The binder covers a surface of strands, loops and neighboring helices on the 24 kDa subunit of Clostridium NADH dehydrogenase (ubiquinone).

Target sequence: MVTISVCVGSACHLKGSYKVINSLQKLISQYKLEASVELKGAFCLGHCTEGVSVKIDEEEKIYSVNEKNVEQFFDEEVIRRTKQ

Starting antibody Fv: VH: EVQLLESGGGLVQPGGSLRLSCAASGFTFGYRYMSWVRQAPGKGLEWVSSIFTYLGWTYYADSVKGRFTISRDNSKNTLYLQMNSLRAEDTAVYYCARLSDYGGGGDFAMDVWGQGTTVTVSS VL: QAVLTQPASLSASPGASASLTCTLRSGINVGDRDIYWYQQKPGSPPQYLLRYFSDSDKQQGSGVPSRFSGSKDASANAGILLISGLQSEDEADYYCMIALRNSMVFGGGTKLTVL

Predicted structure:
Amino acid sequence: MVTISVCVGSACHLKGSYKVINSLQKLISQYKLEASVELKGAFCLGHCTEGVSVKIDEEEKIYSVNEKNVEQFFDEEVIRRTKQ
Amino acid sequence: EVQLLESGGGLVQPGGSLRLSCAASGFTFGYRYMSWVRQAPGKGLEWVSSIFTYLGWTYYADSVKGRFTISRDNSKNTLYLQMNSLRAEDTAVYYCARLSDYGGGGDFAMDVWGQGTTVTVSS
Amino acid sequence: QAVLTQPASLSASPGASASLTCTLRSGINVGDRDIYWYQQKPGSPPQYLLRYFSDSDKQQGSGVPSRFSGSKDASANAGILLISGLQSEDEADYYCMIALRNSMVFGGGTKLTVL
């Protein structure tokens, strides 16, 4: 089970968080990964980014995700973890 | 006018159950974080649980995990807290709180509070 | 160690200023957190005062006078609520709060006495 945590706080990314969540939900459905990938909001990830702050599982890295890069993020970071 | 009205508090024995309700009005309920916060007599505030009403994501304080269940009914604009296996230390006033609008700049500010409902757990 | 530590009480004179501190536990950096402040008068629910992250990223609660303001002391790892021009109605309990990844935490509260 891969858990994607999307930050839903901070004024720096408030308007983008919903769009990123919706895009990730669509991608999970499109790839039929509902049993392998969980999407959840996080109150605070402890680090501000220019886009929407996103973490995978309990890993330290914080990703900056927006509408323009969410598909690339999913392909490069999420799908490969579901094959392990 | 924005209002939150809690109900369902009362006296219950240890091990018992109660269900709290919070009726919301005057704002769009379905895209909000909503929370329960409690305050034991003479003590400070303690966050208990939150829910994101749109997607149903739930969050619990460690002290209540496995015993309390937060839920909502978006068609009734109502937040619930099912409290099971109650203990004396659960005795408190329970407040319903609305968190700031997703896009409104207040982030997780609890910007509207109800008047509270009292839960007493005693033999 | 408590996540947030507030002094139990503080006294100040009418017209003076009060500086209420909210110290974060080691391992949580105040620079990375929004600090939320609430006021509670006896017999009433809490009321939201303000949020402070930085001078460019903050929010005053609806109807909250500008004499309430937030700041941070990085060397003390603390959020600060400043109340200037103290009035008798400012006598209340004050709570800070932060959000962690999957939880919210209140401080123990400070009872402010105006005398």

Binder residues are marked HC (heavy chain) or LC (light chain), and unmarked residues belong to the target. Numbering is sequential along each chain, not by an antibody scheme. All structures and outcomes here are computed, and confirming them would take experiments.

## Step 1

HC S50 grazes F43, HC Y59 lies against K40 and F43 and hydrogen-bonds to the G41 backbone, and LC F53 lacks consistent contact. What do HC S50F, HC Y59S and LC F53Y do?

Result: The modelled interface deteriorates sharply, and no reliable binding arrangement emerges. Losing the tyrosine or crowding F43 could be responsible.

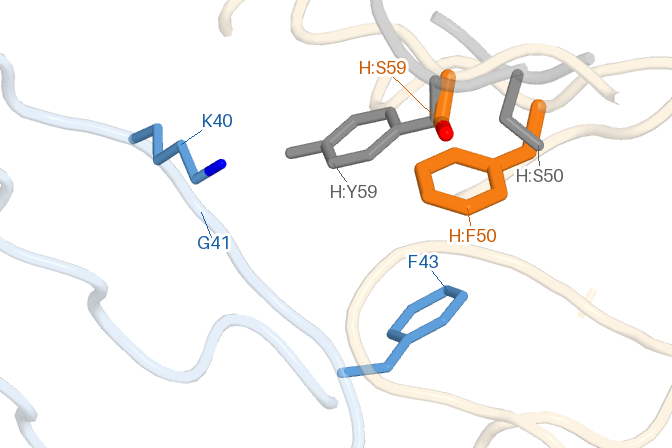
HC Y59S and HC S50F near K40, G41 and F43, with old side chains gray, new ones orange and target residues blue. Only one of the repeated predictions is pictured each time, with dashes for its possible hydrogen bonds; the text goes by what most predictions agree on, which may be fewer bonds.

## Step 2

HC F108 rests against V8, G9 and F43. How does HC F108L fare?

Result: The variant is predicted to bind more tightly and replaces the start as the template, the best design so far. Leucine keeps G9 and F43, while HC W57 gains packing against L39 and LC A99 against F43. A smaller hydrophobic group may let its neighbors settle closer, although two hydrogen bonds disappear elsewhere.

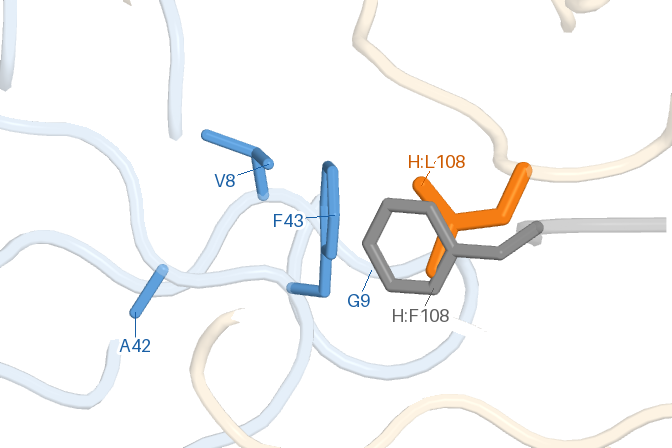
HC F108L beside V8, G9, A42 and F43.

## Step 3

HC W57 covers I21 and L39 through G41, hydrogen-bonding to the L39 backbone. LC D34 bonds to the A11 backbone, and LC D57 brushes A11 and L14. What follows from HC W57Y, LC D34I and LC D57Y?

Result: Predicted binding is weaker. HC Y57 keeps the strand contacts but misses I21, a possible cause. LC I34 and LC Y57 both meet A11, and the latter also reaches K15 and bonds to the S10 backbone.

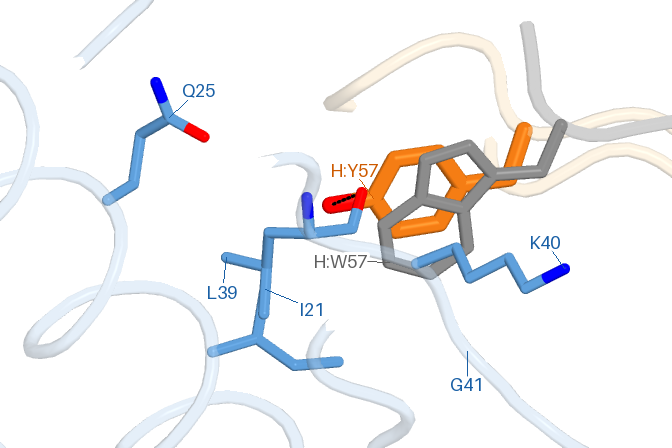
HC W57Y with I21, L39, K40 and G41.

## Step 4

HC W57 spans I21 through to the L39 strand, HC G105 skims H13 and Y18, and LC D34 bonds to A11. What about HC W57Q, HC G105T and LC D34M?

Result: These changes are predicted to destabilize the complex greatly. HC Q57 touches K40 and bonds to the G41 backbone but gives up I21 and L39. HC T105 meets L14 and LC M34 meets S10, perhaps too little to replace the broad tryptophan ring.

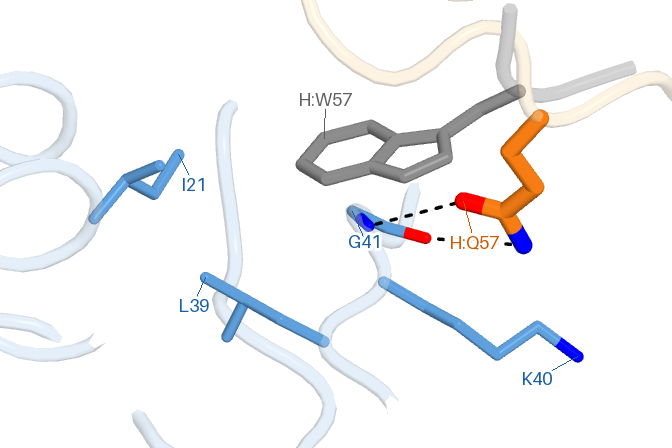
HC W57Q with I21, L39, K40 and G41.

## Step 5

HC L108 contacts G9 and F43, and LC L100 grazes F43 and C44. LC R101 forms a salt bridge with E58, hydrogen-bonds to S5 and the F43 and C44 backbone, and lies by L45 and K55. How do HC L108S, LC L100R and LC R101Y compare?

Result: The design is predicted to bind far more weakly. HC S108 and LC R100 hardly reach the target, while LC Y101 keeps the hydrogen bonds without the salt bridge. Lost charge pairing and reduced cover over F43 probably contribute.

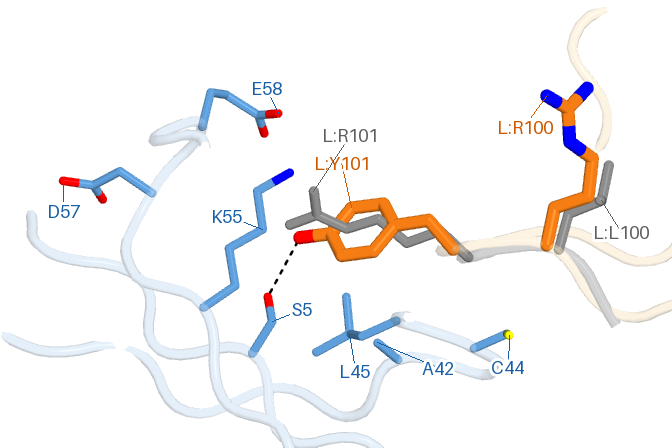
LC R101Y and LC L100R near S5, C44, L45, K55 and E58.

## Step 6

HC L55 lightly touches I21 and Q25, as LC L100 does F43 and C44. What happens with HC L55Q and LC L100Y?

Result: The modelled interface deteriorates severely. HC Q55 only brushes Q25, and LC Y100 has no lasting contact. LC R101 loses its bonds to S5 and F43, suggesting a shifted loop, though either change could be responsible.

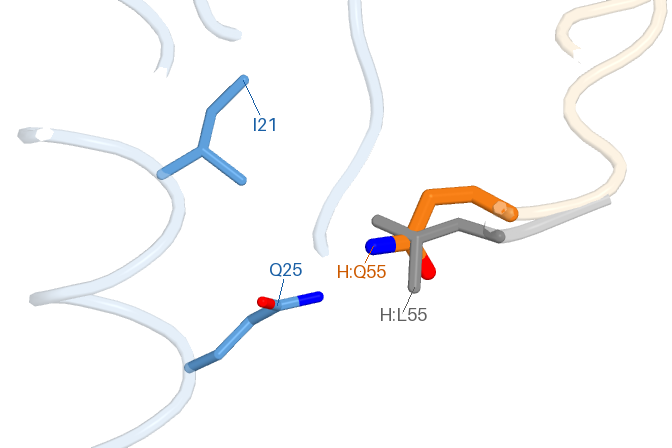
HC L55Q beside I21 and Q25.

## Step 7

HC Y31 leans on Y18, and LC Y36 hydrogen-bonds to S10. What is the effect of HC Y31G and LC Y36P?

Result: Predicted binding is about the same, and the template stays. The glycine scarcely reaches Y18 and the proline makes no steady contact, so both original interactions appear dispensable.

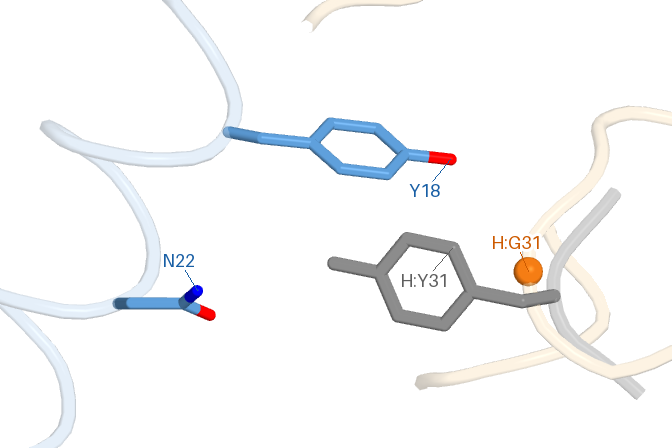
HC Y31G near Y18 and N22.

## Step 8

HC Y54 grazes Q25, while HC Y59 covers G41 and F43 and bonds to the G41 backbone. How do HC Y54W and HC Y59W fare?

Result: The modelled interface holds level, and neither change is kept. HC W54 reaches I21 and N22, while HC W59 reproduces the tyrosine's contacts. Either hydrogen-bonding aromatic seems to suit HC 59.

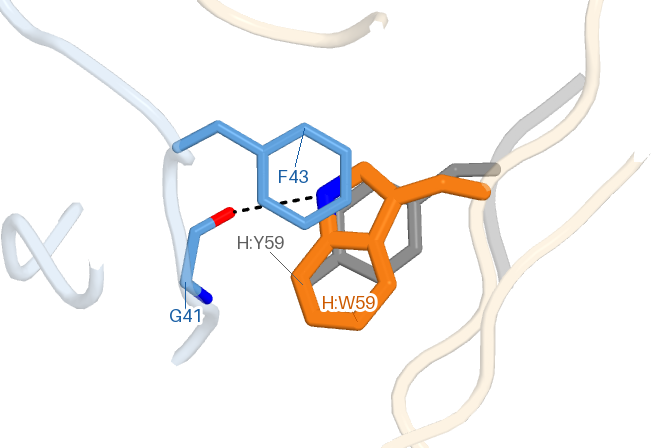
HC Y59W with G41 and F43.

## Step 9

LC D34 hydrogen-bonds to the A11 backbone. What does LC D34N do?

Result: With predicted stability essentially unchanged, the template stands. Asparagine rests against A11 without the bond, implying that neither the bond nor the charge is essential.

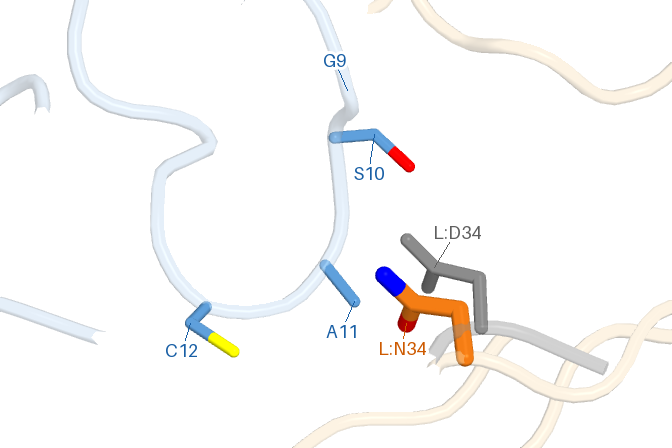
LC D34N beside G9, S10, A11 and C12.

## Step 10

HC G103 skims H13, framework residue LC R51 contacts S10, and LC F53 sits against A11. What comes of HC G103A, LC R51S and LC F53L?

Result: The variant is predicted to bind about as tightly and is not adopted. HC A103 still skims H13, LC S51 loses contact and LC L53 only grazes A11. New contacts from HC D107 to G9 and S10 may compensate.

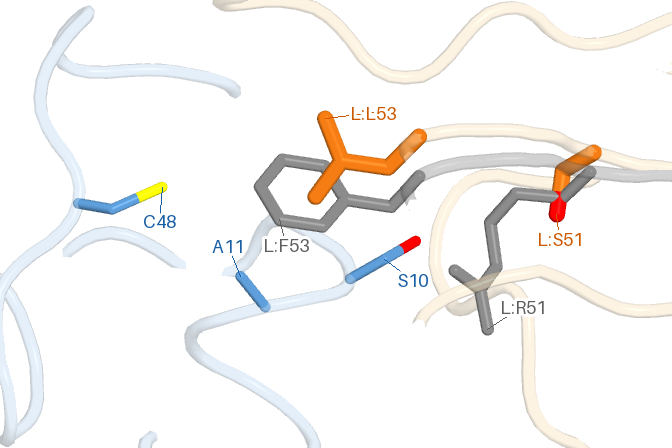
LC F53L and LC R51S near S10, A11 and C48.

## Step 11

LC D34 bonds to A11, and LC L100 brushes F43 and C44. How do LC D34M and LC L100W compare?

Result: Predicted binding hardly moves, so the template remains. Methionine grazes S10 and A11, and tryptophan has no consistent contact. Bulk alone therefore seems tolerable at LC 100.

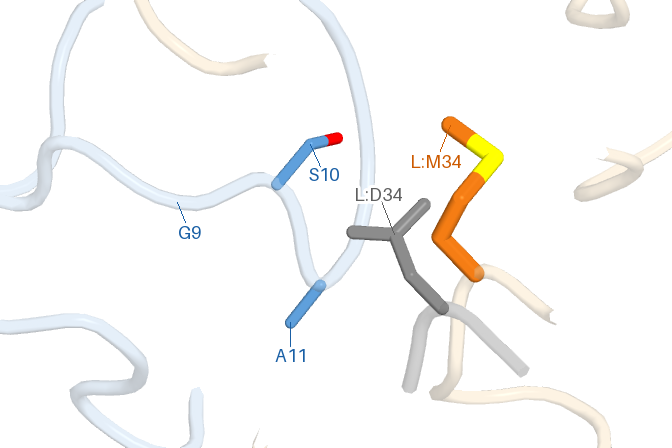
LC D34M beside G9, S10 and A11.

## Step 12

HC F52 and HC Y54 lightly touch Y18 and Q25 respectively, and LC A99 lies against F43. What do HC F52H, HC Y54K and LC A99L bring?

Result: The modelled interface improves, and all three enter the template. HC H52 still grazes Y18, HC K54 lacks steady contact, and LC L99 meets F43. Leucine may enclose that ring better than alanine, but its contribution is not isolated.

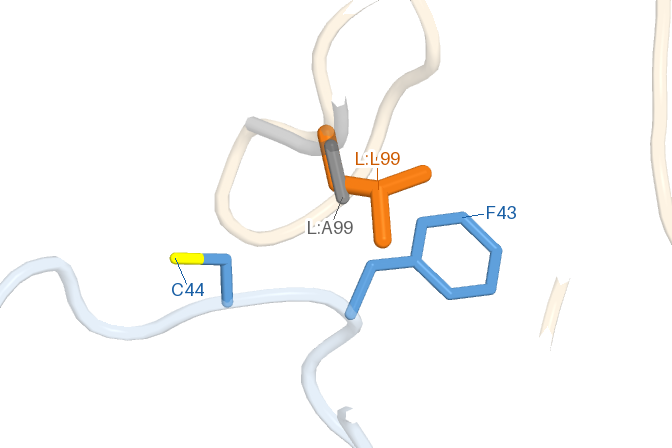
LC A99L with F43 and C44.

## Step 13

HC S100 has no lasting target contact, and LC N102 skims K40, G41 and F43. What happens with HC S100A and LC N102D?

Result: The pair is predicted to stabilize the complex and is carried forward. Alanine remains out of contact, and aspartate just brushes G41 and F43. The contacts do not explain the gain.

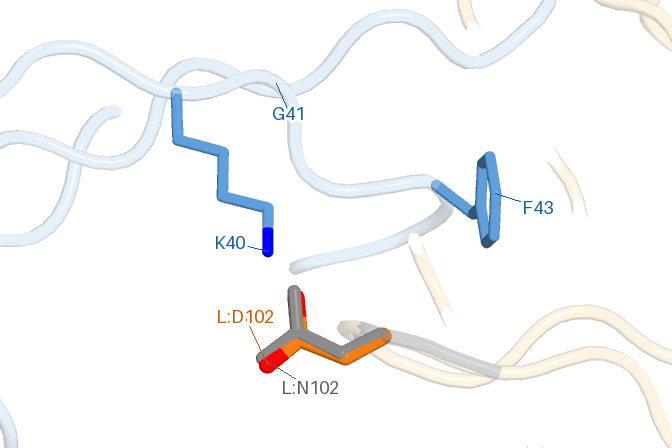
LC N102D near K40, G41 and F43.

## Step 14

HC S50 grazes F43, while the backbones of HC T58 and LC L100 hydrogen-bond to K40 and C44 respectively. What follows from HC S50D, HC T58V and LC L100I?

Result: Much weaker binding is predicted. Both backbone bonds vanish, and HC D50 presses against F43. The lost bonds or a charge beside the nonpolar ring could account for this.

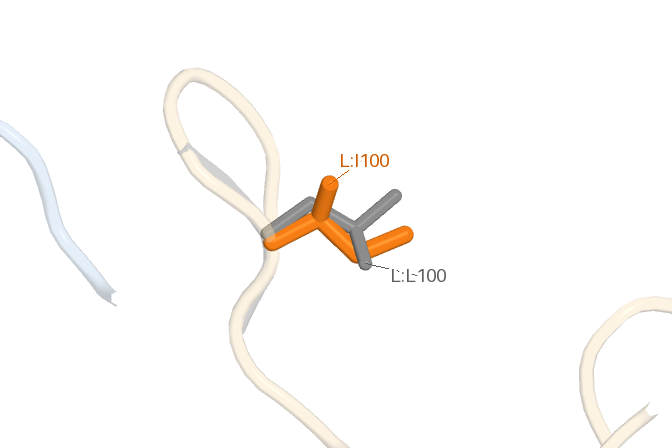
LC L100I, with no target residue close enough to draw.

## Step 15

LC L100 pairs backbone to backbone with C44. What does LC L100I do alone?

Result: It is predicted to destabilize the complex greatly. Isoleucine loses the C44 bond, and binder contacts with I21, V8 and S5 also drop away. Branching next to the backbone may distort the loop, which would fit the earlier template's tolerance of tryptophan.

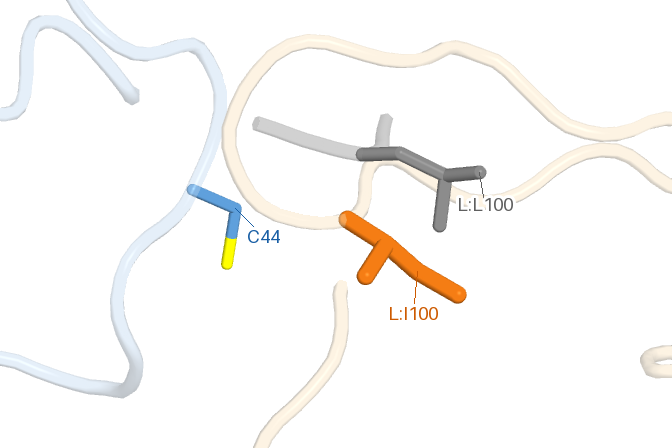
LC L100I beside C44.

## Step 16

HC Y33 lies against V8 and F43. How does HC Y33D fare?

Result: The modelled interface deteriorates markedly. Aspartate makes no steady contact, and HC T58 and HC Y59 lose their hold on K40. A short, charged side chain probably cannot cover this hydrophobic patch.

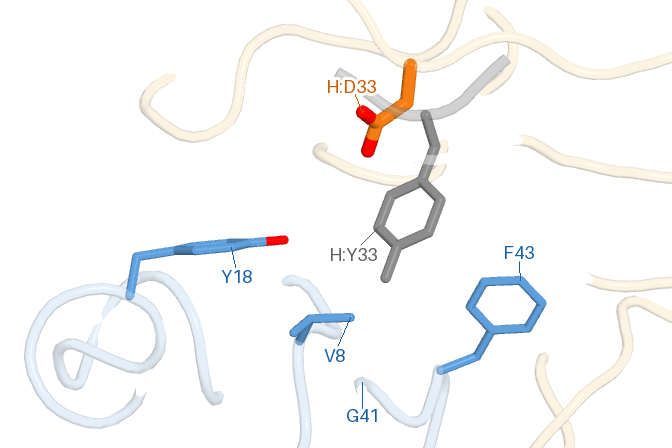
HC Y33D with V8, Y18, G41 and F43.

## What the predictions favor

The best design comes from step 13 and is predicted to bind far more tightly than the start, with a confidently modelled interface. It carries HC F52H, HC Y54K, HC S100A, HC F108L, LC A99L and LC N102D.

Final sequence: VH: EVQLLESGGGLVQPGGSLRLSCAASGFTFGYRYMSWVRQAPGKGLEWVSSIHTKLGWTYYADSVKGRFTISRDNSKNTLYLQMNSLRAEDTAVYYCARLADYGGGGDLAMDVWGQGTTVTVSS VL: QAVLTQPASLSASPGASASLTCTLRSGINVGDRDIYWYQQKPGSPPQYLLRYFSDSDKQQGSGVPSRFSGSKDASANAGILLISGLQSEDEADYYCMILLRDSMVFGGGTKLTVL

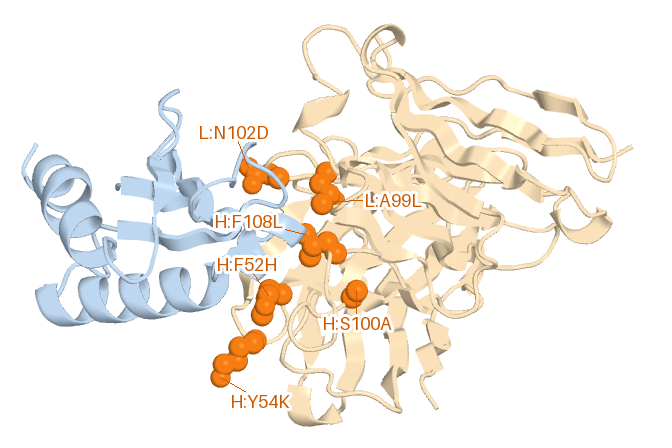
The final complex, with the target pale blue, the binder pale orange and side chains that differ from the start as orange spheres.

The predictions favor a hydrophobic enclosure for V8 and F43, with tyrosine at HC 33 and leucine over phenylalanine at HC 108, joined around F43 by LC L99 and LC M104. Along L39 to G41, they favor large aromatics that also hydrogen-bond: tryptophan at HC 57 and tyrosine or tryptophan at HC 59, flanking the backbone bond from HC T58. LC L100 pairs with the C44 backbone, and LC R101 supplies a positive charge for E58. Among these positions, only HC 33, HC 108 and LC 100 are tested singly.

Peripheral sites such as HC 31 and LC 34 appear permissive. The clearest things to avoid are aspartate at HC 33 and isoleucine at LC 100. Combined changes also caution against small polar residues at HC 57, HC 59 or HC 108, bulk or charge at HC 50, and removing the arginine at LC 101.